User: The target is the polar amino acid transport system substrate-binding protein from the Telluria group.

Target sequence: MGKLLLALLLGCVAAGCRAEQVTMYLMAVPPLTLNDPERKGVAGDIALEALRRAGYDVRLEVVPSNRALAIVAHPSARNLLIIPLARVAPRENRYTWIAPLAKVNRAFFSLKKSVRTFGEARASFHAIGVSRGTAGLHILREEGFSGDQIRELNQAQTPPKMLLQHRIDAWYGPLAEGKELLLSAEAAAKTFVSPPLGPTYNYLACSLSCQPQMAARLAEALAQMEMDGSARSIREKYGWIDN

Starting binder: MFNNFDEVYEEFGSEMREALIDVFDEKGLFEDDDNFDFDEDGTLTFNIDEEDLEELIAEAKKRIQ

All structures and effects discussed here are computed, not measured by experiment.

Does D33P weaken or strengthen the binder's grip on the target?

Advisor: It is predicted to weaken it greatly. In the template, meaning the best design so far, the binder's loop residue D33 hydrogen-bonds to target N66. Proline cannot offer that side-chain bond and restricts the backbone, either of which may explain why the mutant has no reliable binding pose.

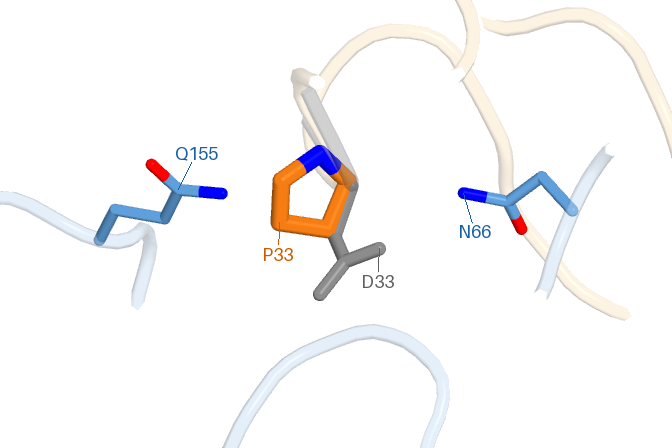
D33P near target N66 and Q155, laid onto the template's pose, with the old side chain gray, the new one orange and target residues blue. Each close-up shows one of several predicted models, with close polar atoms joined by dashes; the description keeps to bonds found in a majority of the models.

User: True or false: F36T strengthens binding.

Advisor: False; predicted binding gets weaker. F36, on the binder's first strand, rests against target N66. The mutant cannot be placed with confidence, but a small, branched threonine probably covers much less than the ring does.

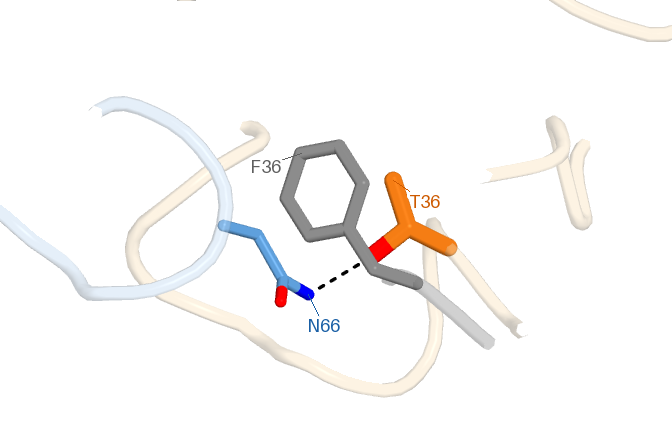
F36T beside target N66.

User: Is F36L a gain-of-affinity mutation?

Advisor: No, it sharply reduces predicted affinity, again leaving the pose uncertain. Leucine preserves hydrophobic character, so the flat ring itself may be what suits target N66.

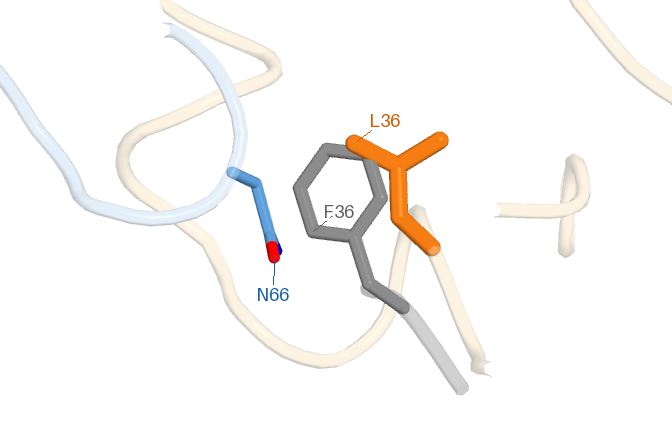
F36L beside target N66.

User: Were the binder to carry D25E, how would it fare against the template?

Advisor: Likely worse. D25, on the binder's second helix, lies against target R67 and forms a salt bridge with it. Glutamate keeps the charge but reaches farther, which may spoil the fit, although no dependable pose shows how.

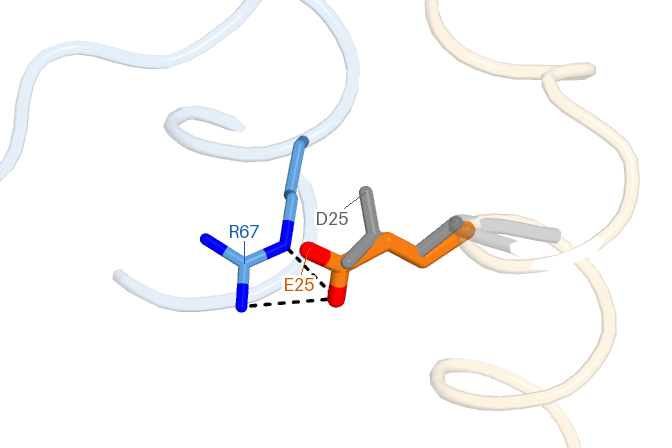
D25E beside target R67.

User: Do Y9F and L44F together loosen or tighten the grip?

Advisor: They loosen it, by prediction. Y9, on the first helix, touches target H74, while L44, on the second strand, touches target N66. The mutant loses a hydroxyl at one site and gains bulk at the other. Its pose is unresolved, and neither mutation can be blamed alone.

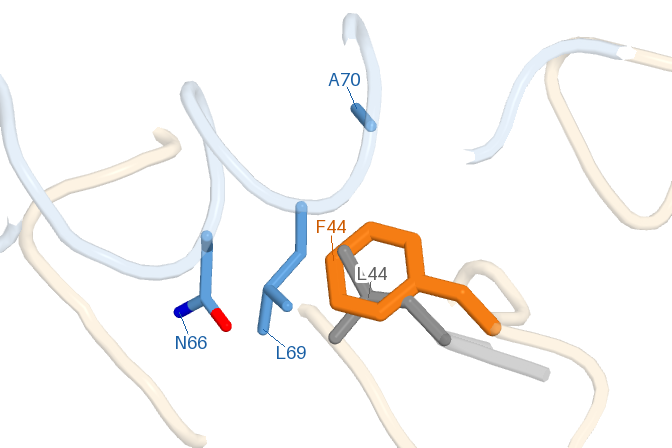
L44F with target N66, L69 and A70.

User: True or false: F30L with D41Y improves binding.

Advisor: False; binding is expected to weaken. The binder's loop residue F30 nestles against target P64, N66 and R67, and its backbone hydrogen-bonds to N66. D41, in another loop, only grazes target P90 and R94. Losing the well-packed ring is a plausible cause, but the mutant has no trustworthy pose and the tyrosine may contribute.

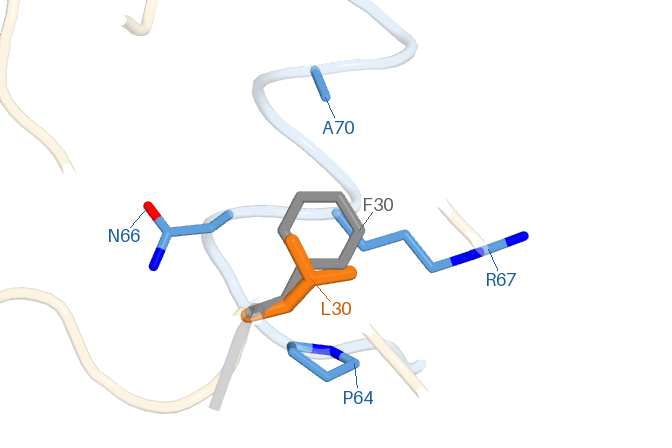
F30L with target P64, N66, R67 and A70.

User: Does combining D32N and G42S give a gain in affinity?

Advisor: Yes, predicted affinity improves greatly, and this mutant becomes the template. On the second strand, G42 scarcely reaches the target. Serine packs against target P90 and hydrogen-bonds to R91 and H138, while the binder's backbone at 41 and 42 bonds to target R94. Loop position 32 stays marginal, skimming target Q155.

Some contacts go, including binder D6's salt bridge to target R94 and F30's backbone bond to target N66. The serine's small hydroxyl looks well suited to its polar neighbors, but the gain belongs to the pair.

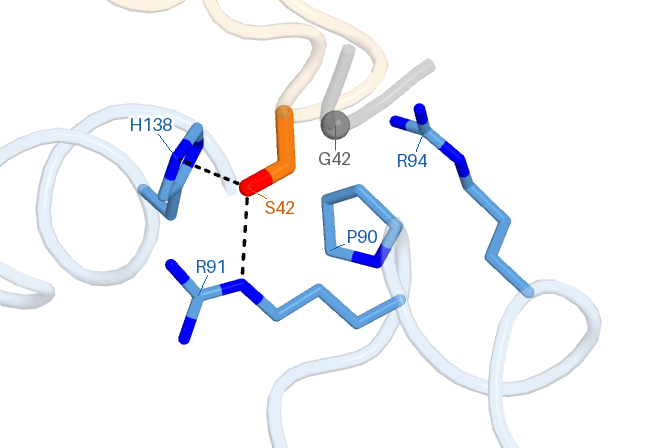
G42S with target P90, R91, R94 and H138.

User: How would a binder carrying F38T compare with this template?

Advisor: Likely far worse. F38, on the first strand, packs against target L69 and G133, whereas threonine only brushes G133 and L137. Binder E31 picks up contacts with target P64 and Q155, but these apparently cannot replace a large hydrophobic side chain.

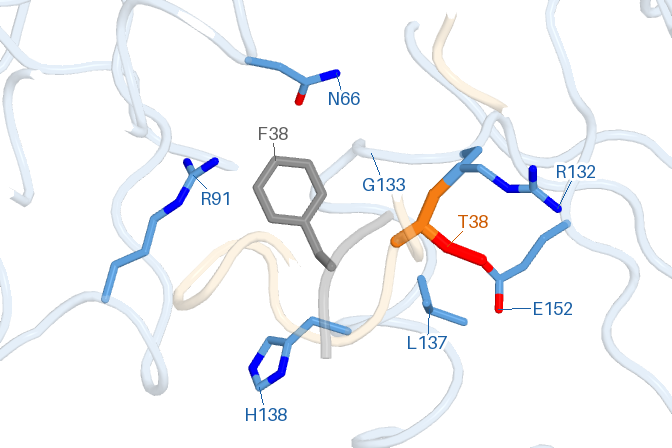
F38T with target N66, R91, R132, G133, L137, H138 and E152.

User: Do R17A and L44I weaken or strengthen the grip?

Advisor: They weaken it greatly in the prediction. R17, on the second helix, hydrogen-bonds to target H74 and the backbone of A70; alanine merely touches H74. Isoleucine at 44 stays against target N66 but trades A70 for L69. Binder S42 also loses its bond to target R91, and D41 its bond to R94. The missing bonds probably matter, though the two mutations' shares are unknown.

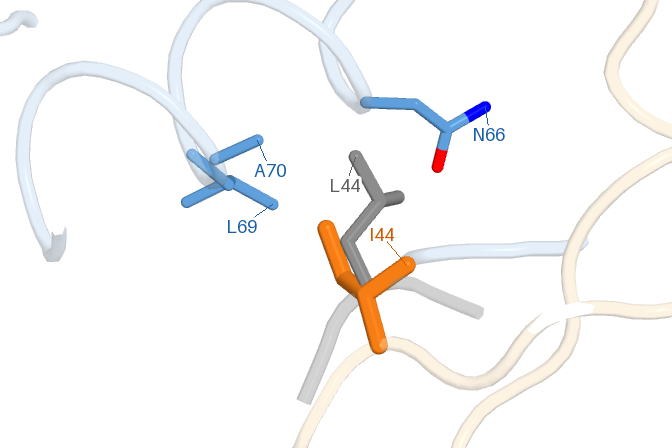
L44I with target N66, L69 and A70.

User: True or false: D6E strengthens binding.

Advisor: True, predicted binding improves, and D6E joins the template. On the first helix, aspartate hardly meets target H74, P75 and R94, while the longer glutamate packs against P75. Farther away, binder F38 gains contact with target H138, and the backbones of F38 and D39 bond to target R141, although R17 loses its bond to H74. Both extra reach and a small resettling of the binder may help.

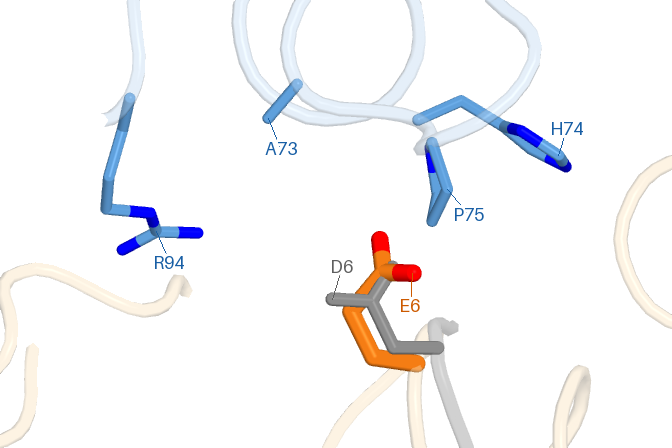
D6E with target A73, H74, P75 and R94.

User: On this template, does F36L raise affinity?

Advisor: No, predicted affinity again falls sharply. This time there is a pose, and leucine still touches target N66. However, binder D33 loses its bond to N66, and F38 loses its contacts with target H138 and R141. The ring may therefore help position the neighboring loop and strand.

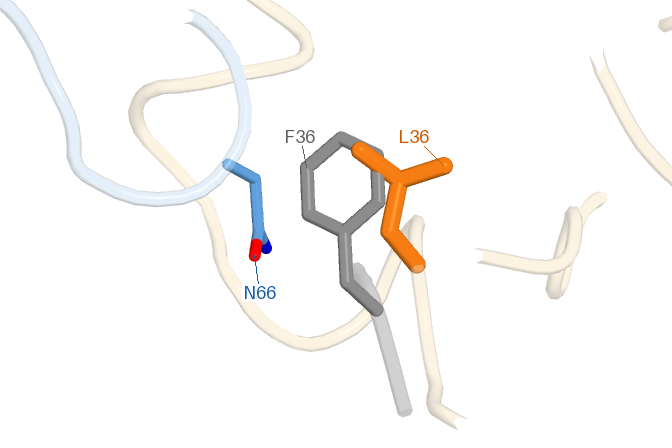
F36L beside target N66.

User: With D25N, how would the binder fare?

Advisor: Likely on par with the template, which stays as it is. Asparagine still lies against target R67 and replaces the salt bridge with a hydrogen bond. Binder D34 and F38 shed some contacts at no evident net cost. Alongside D25E, this suggests that length matters more here than charge.

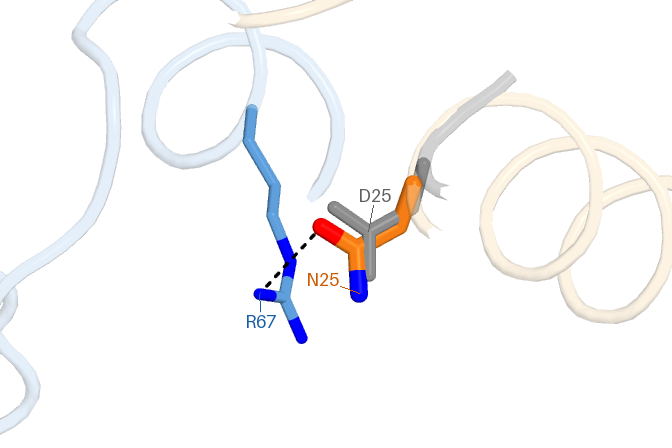
D25N beside target R67.

User: Does D33H loosen or tighten the grip?

Advisor: It is predicted to loosen it greatly, with no convincing pose. Histidine can form hydrogen bonds, but it is bulkier than aspartate and lacks its negative charge. As with proline, disrupting the bond to target N66 is a plausible cause.

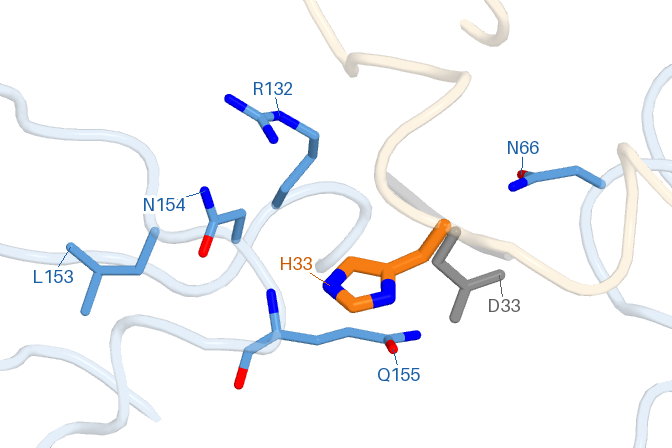
D33H laid onto the template's pose, with target N66, R132, L153, N154 and Q155.

User: True or false: R17Y improves binding.

Advisor: True, computed binding improves, and the template takes on R17Y. Arginine bonds to the backbone of target A70 and leans on H74. Tyrosine bonds to the backbones of both and packs against A70, H74 and P75, so a broad ring with a polar tip seems to suit this patch. Binder E18 now bonds to target H74, and I21 reaches target I71. These gains apparently outweigh F38's lost contacts with target H138 and R141, and D41's lost bond to R94.

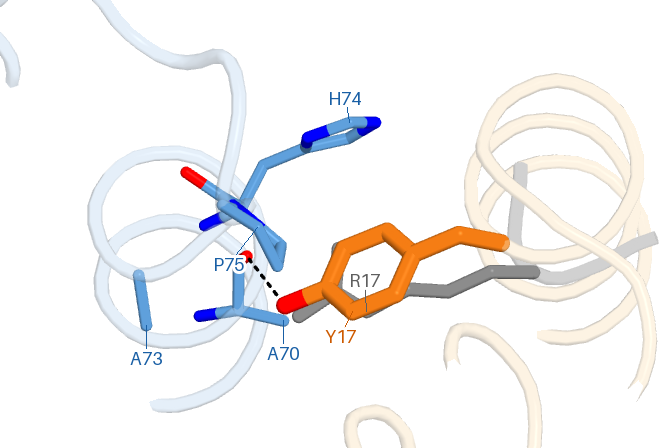
R17Y with target A70, A73, H74 and P75.

User: Is F36N with L44F an affinity-raising combination?

Advisor: No, predicted affinity drops steeply, and the mutant has no reliable pose. Both original side chains pack against target N66. Replacing one with a small polar group and enlarging the other may disturb that shared packing, but their effects cannot be separated.

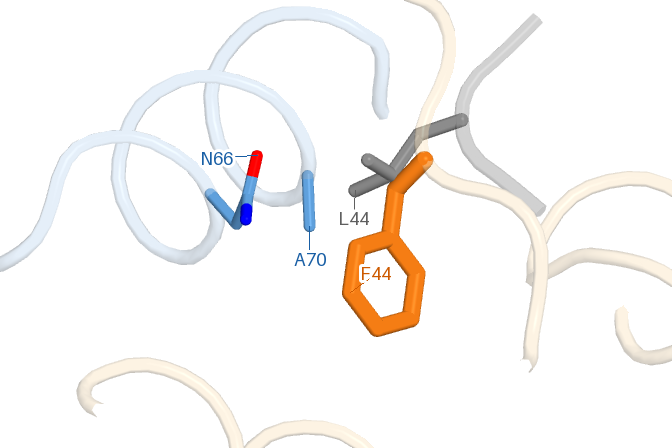
L44F laid onto the template's pose, with target N66 and A70.

User: Were the binder to carry D39N, how would it compare?

Advisor: Likely worse. D39, on the first strand, bonds through its backbone to target R141, while asparagine only skims target G133. Binder Y17 also loses its packing on target A70, and D37 its packing on R132, despite new contacts from the loop around F30. Since the lost bond uses the backbone, the contacts give no direct explanation; the negative charge may help hold this strand near the arginine.

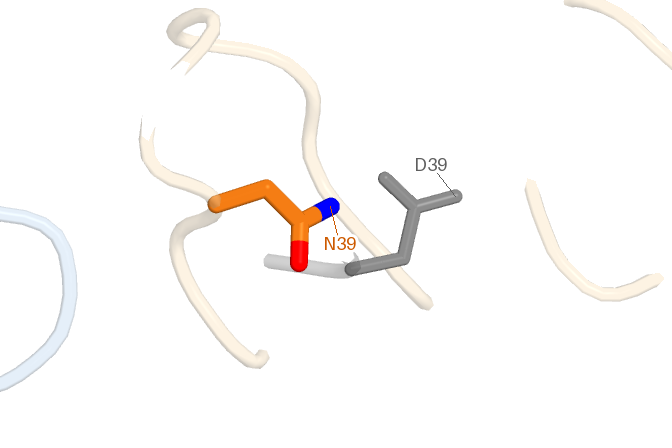
D39N, with the old binder laid onto the new pose and no target residue close enough to draw.

User: Do Y17H and S42D weaken or strengthen the grip?

Advisor: They weaken it, by prediction. Histidine keeps a bond and packing with target H74 but gives up A70 and P75, and binder E18 loses its hold on H74. Aspartate at 42 forms a salt bridge with target R91 and a backbone bond to R94, but lacks serine's contacts with P90 and H138. Either mutation could be responsible, and the new salt bridge does not rescue the pair.

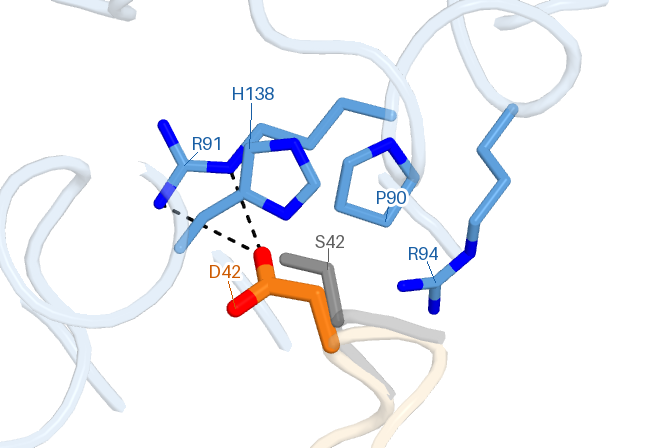
S42D with target P90, R91, R94 and H138.

User: Which design is best overall, and what does this target want from a binder?

Advisor: The best carries D6E, R17Y, D32N and G42S. It is predicted to bind far better than the start, with a confidently modelled interface.

Final binder: MFNNFEEVYEEFGSEMYEALIDVFDEKGLFENDDNFDFDEDSTLTFNIDEEDLEELIAEAKKRIQ

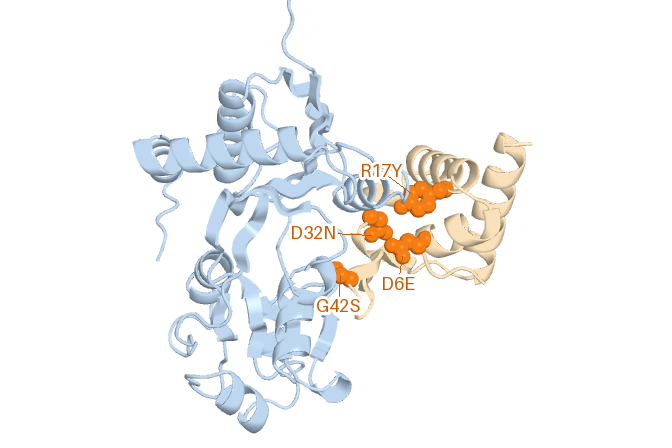
The final complex, with the target pale blue, the binder pale orange and side chains that differ from the start as orange spheres.

The predictions favor aromatic packing supported by well-placed polar groups. That means phenylalanine at binder 36 against target N66 and at 38 against L69 and G133, plus tyrosine at 17 across target A70, H74 and P75. Binder F30 and L44 also pack around target N66 and seem worth keeping, though they change only in double mutants.

Among polar positions, the predictions favor aspartate at 33 for target N66, aspartate or asparagine at 25 for target R67, and aspartate at 39 near target R141. Glutamate suits position 6, forming a salt bridge with target R94 in the final model. Serine at 42, introduced together with N32, links target P90, R91 and H138.

They argue against shrinking the rings at 36 and 38, placing proline or histidine at 33, lengthening the acid at 25, and swapping the acid at 39 for its amide.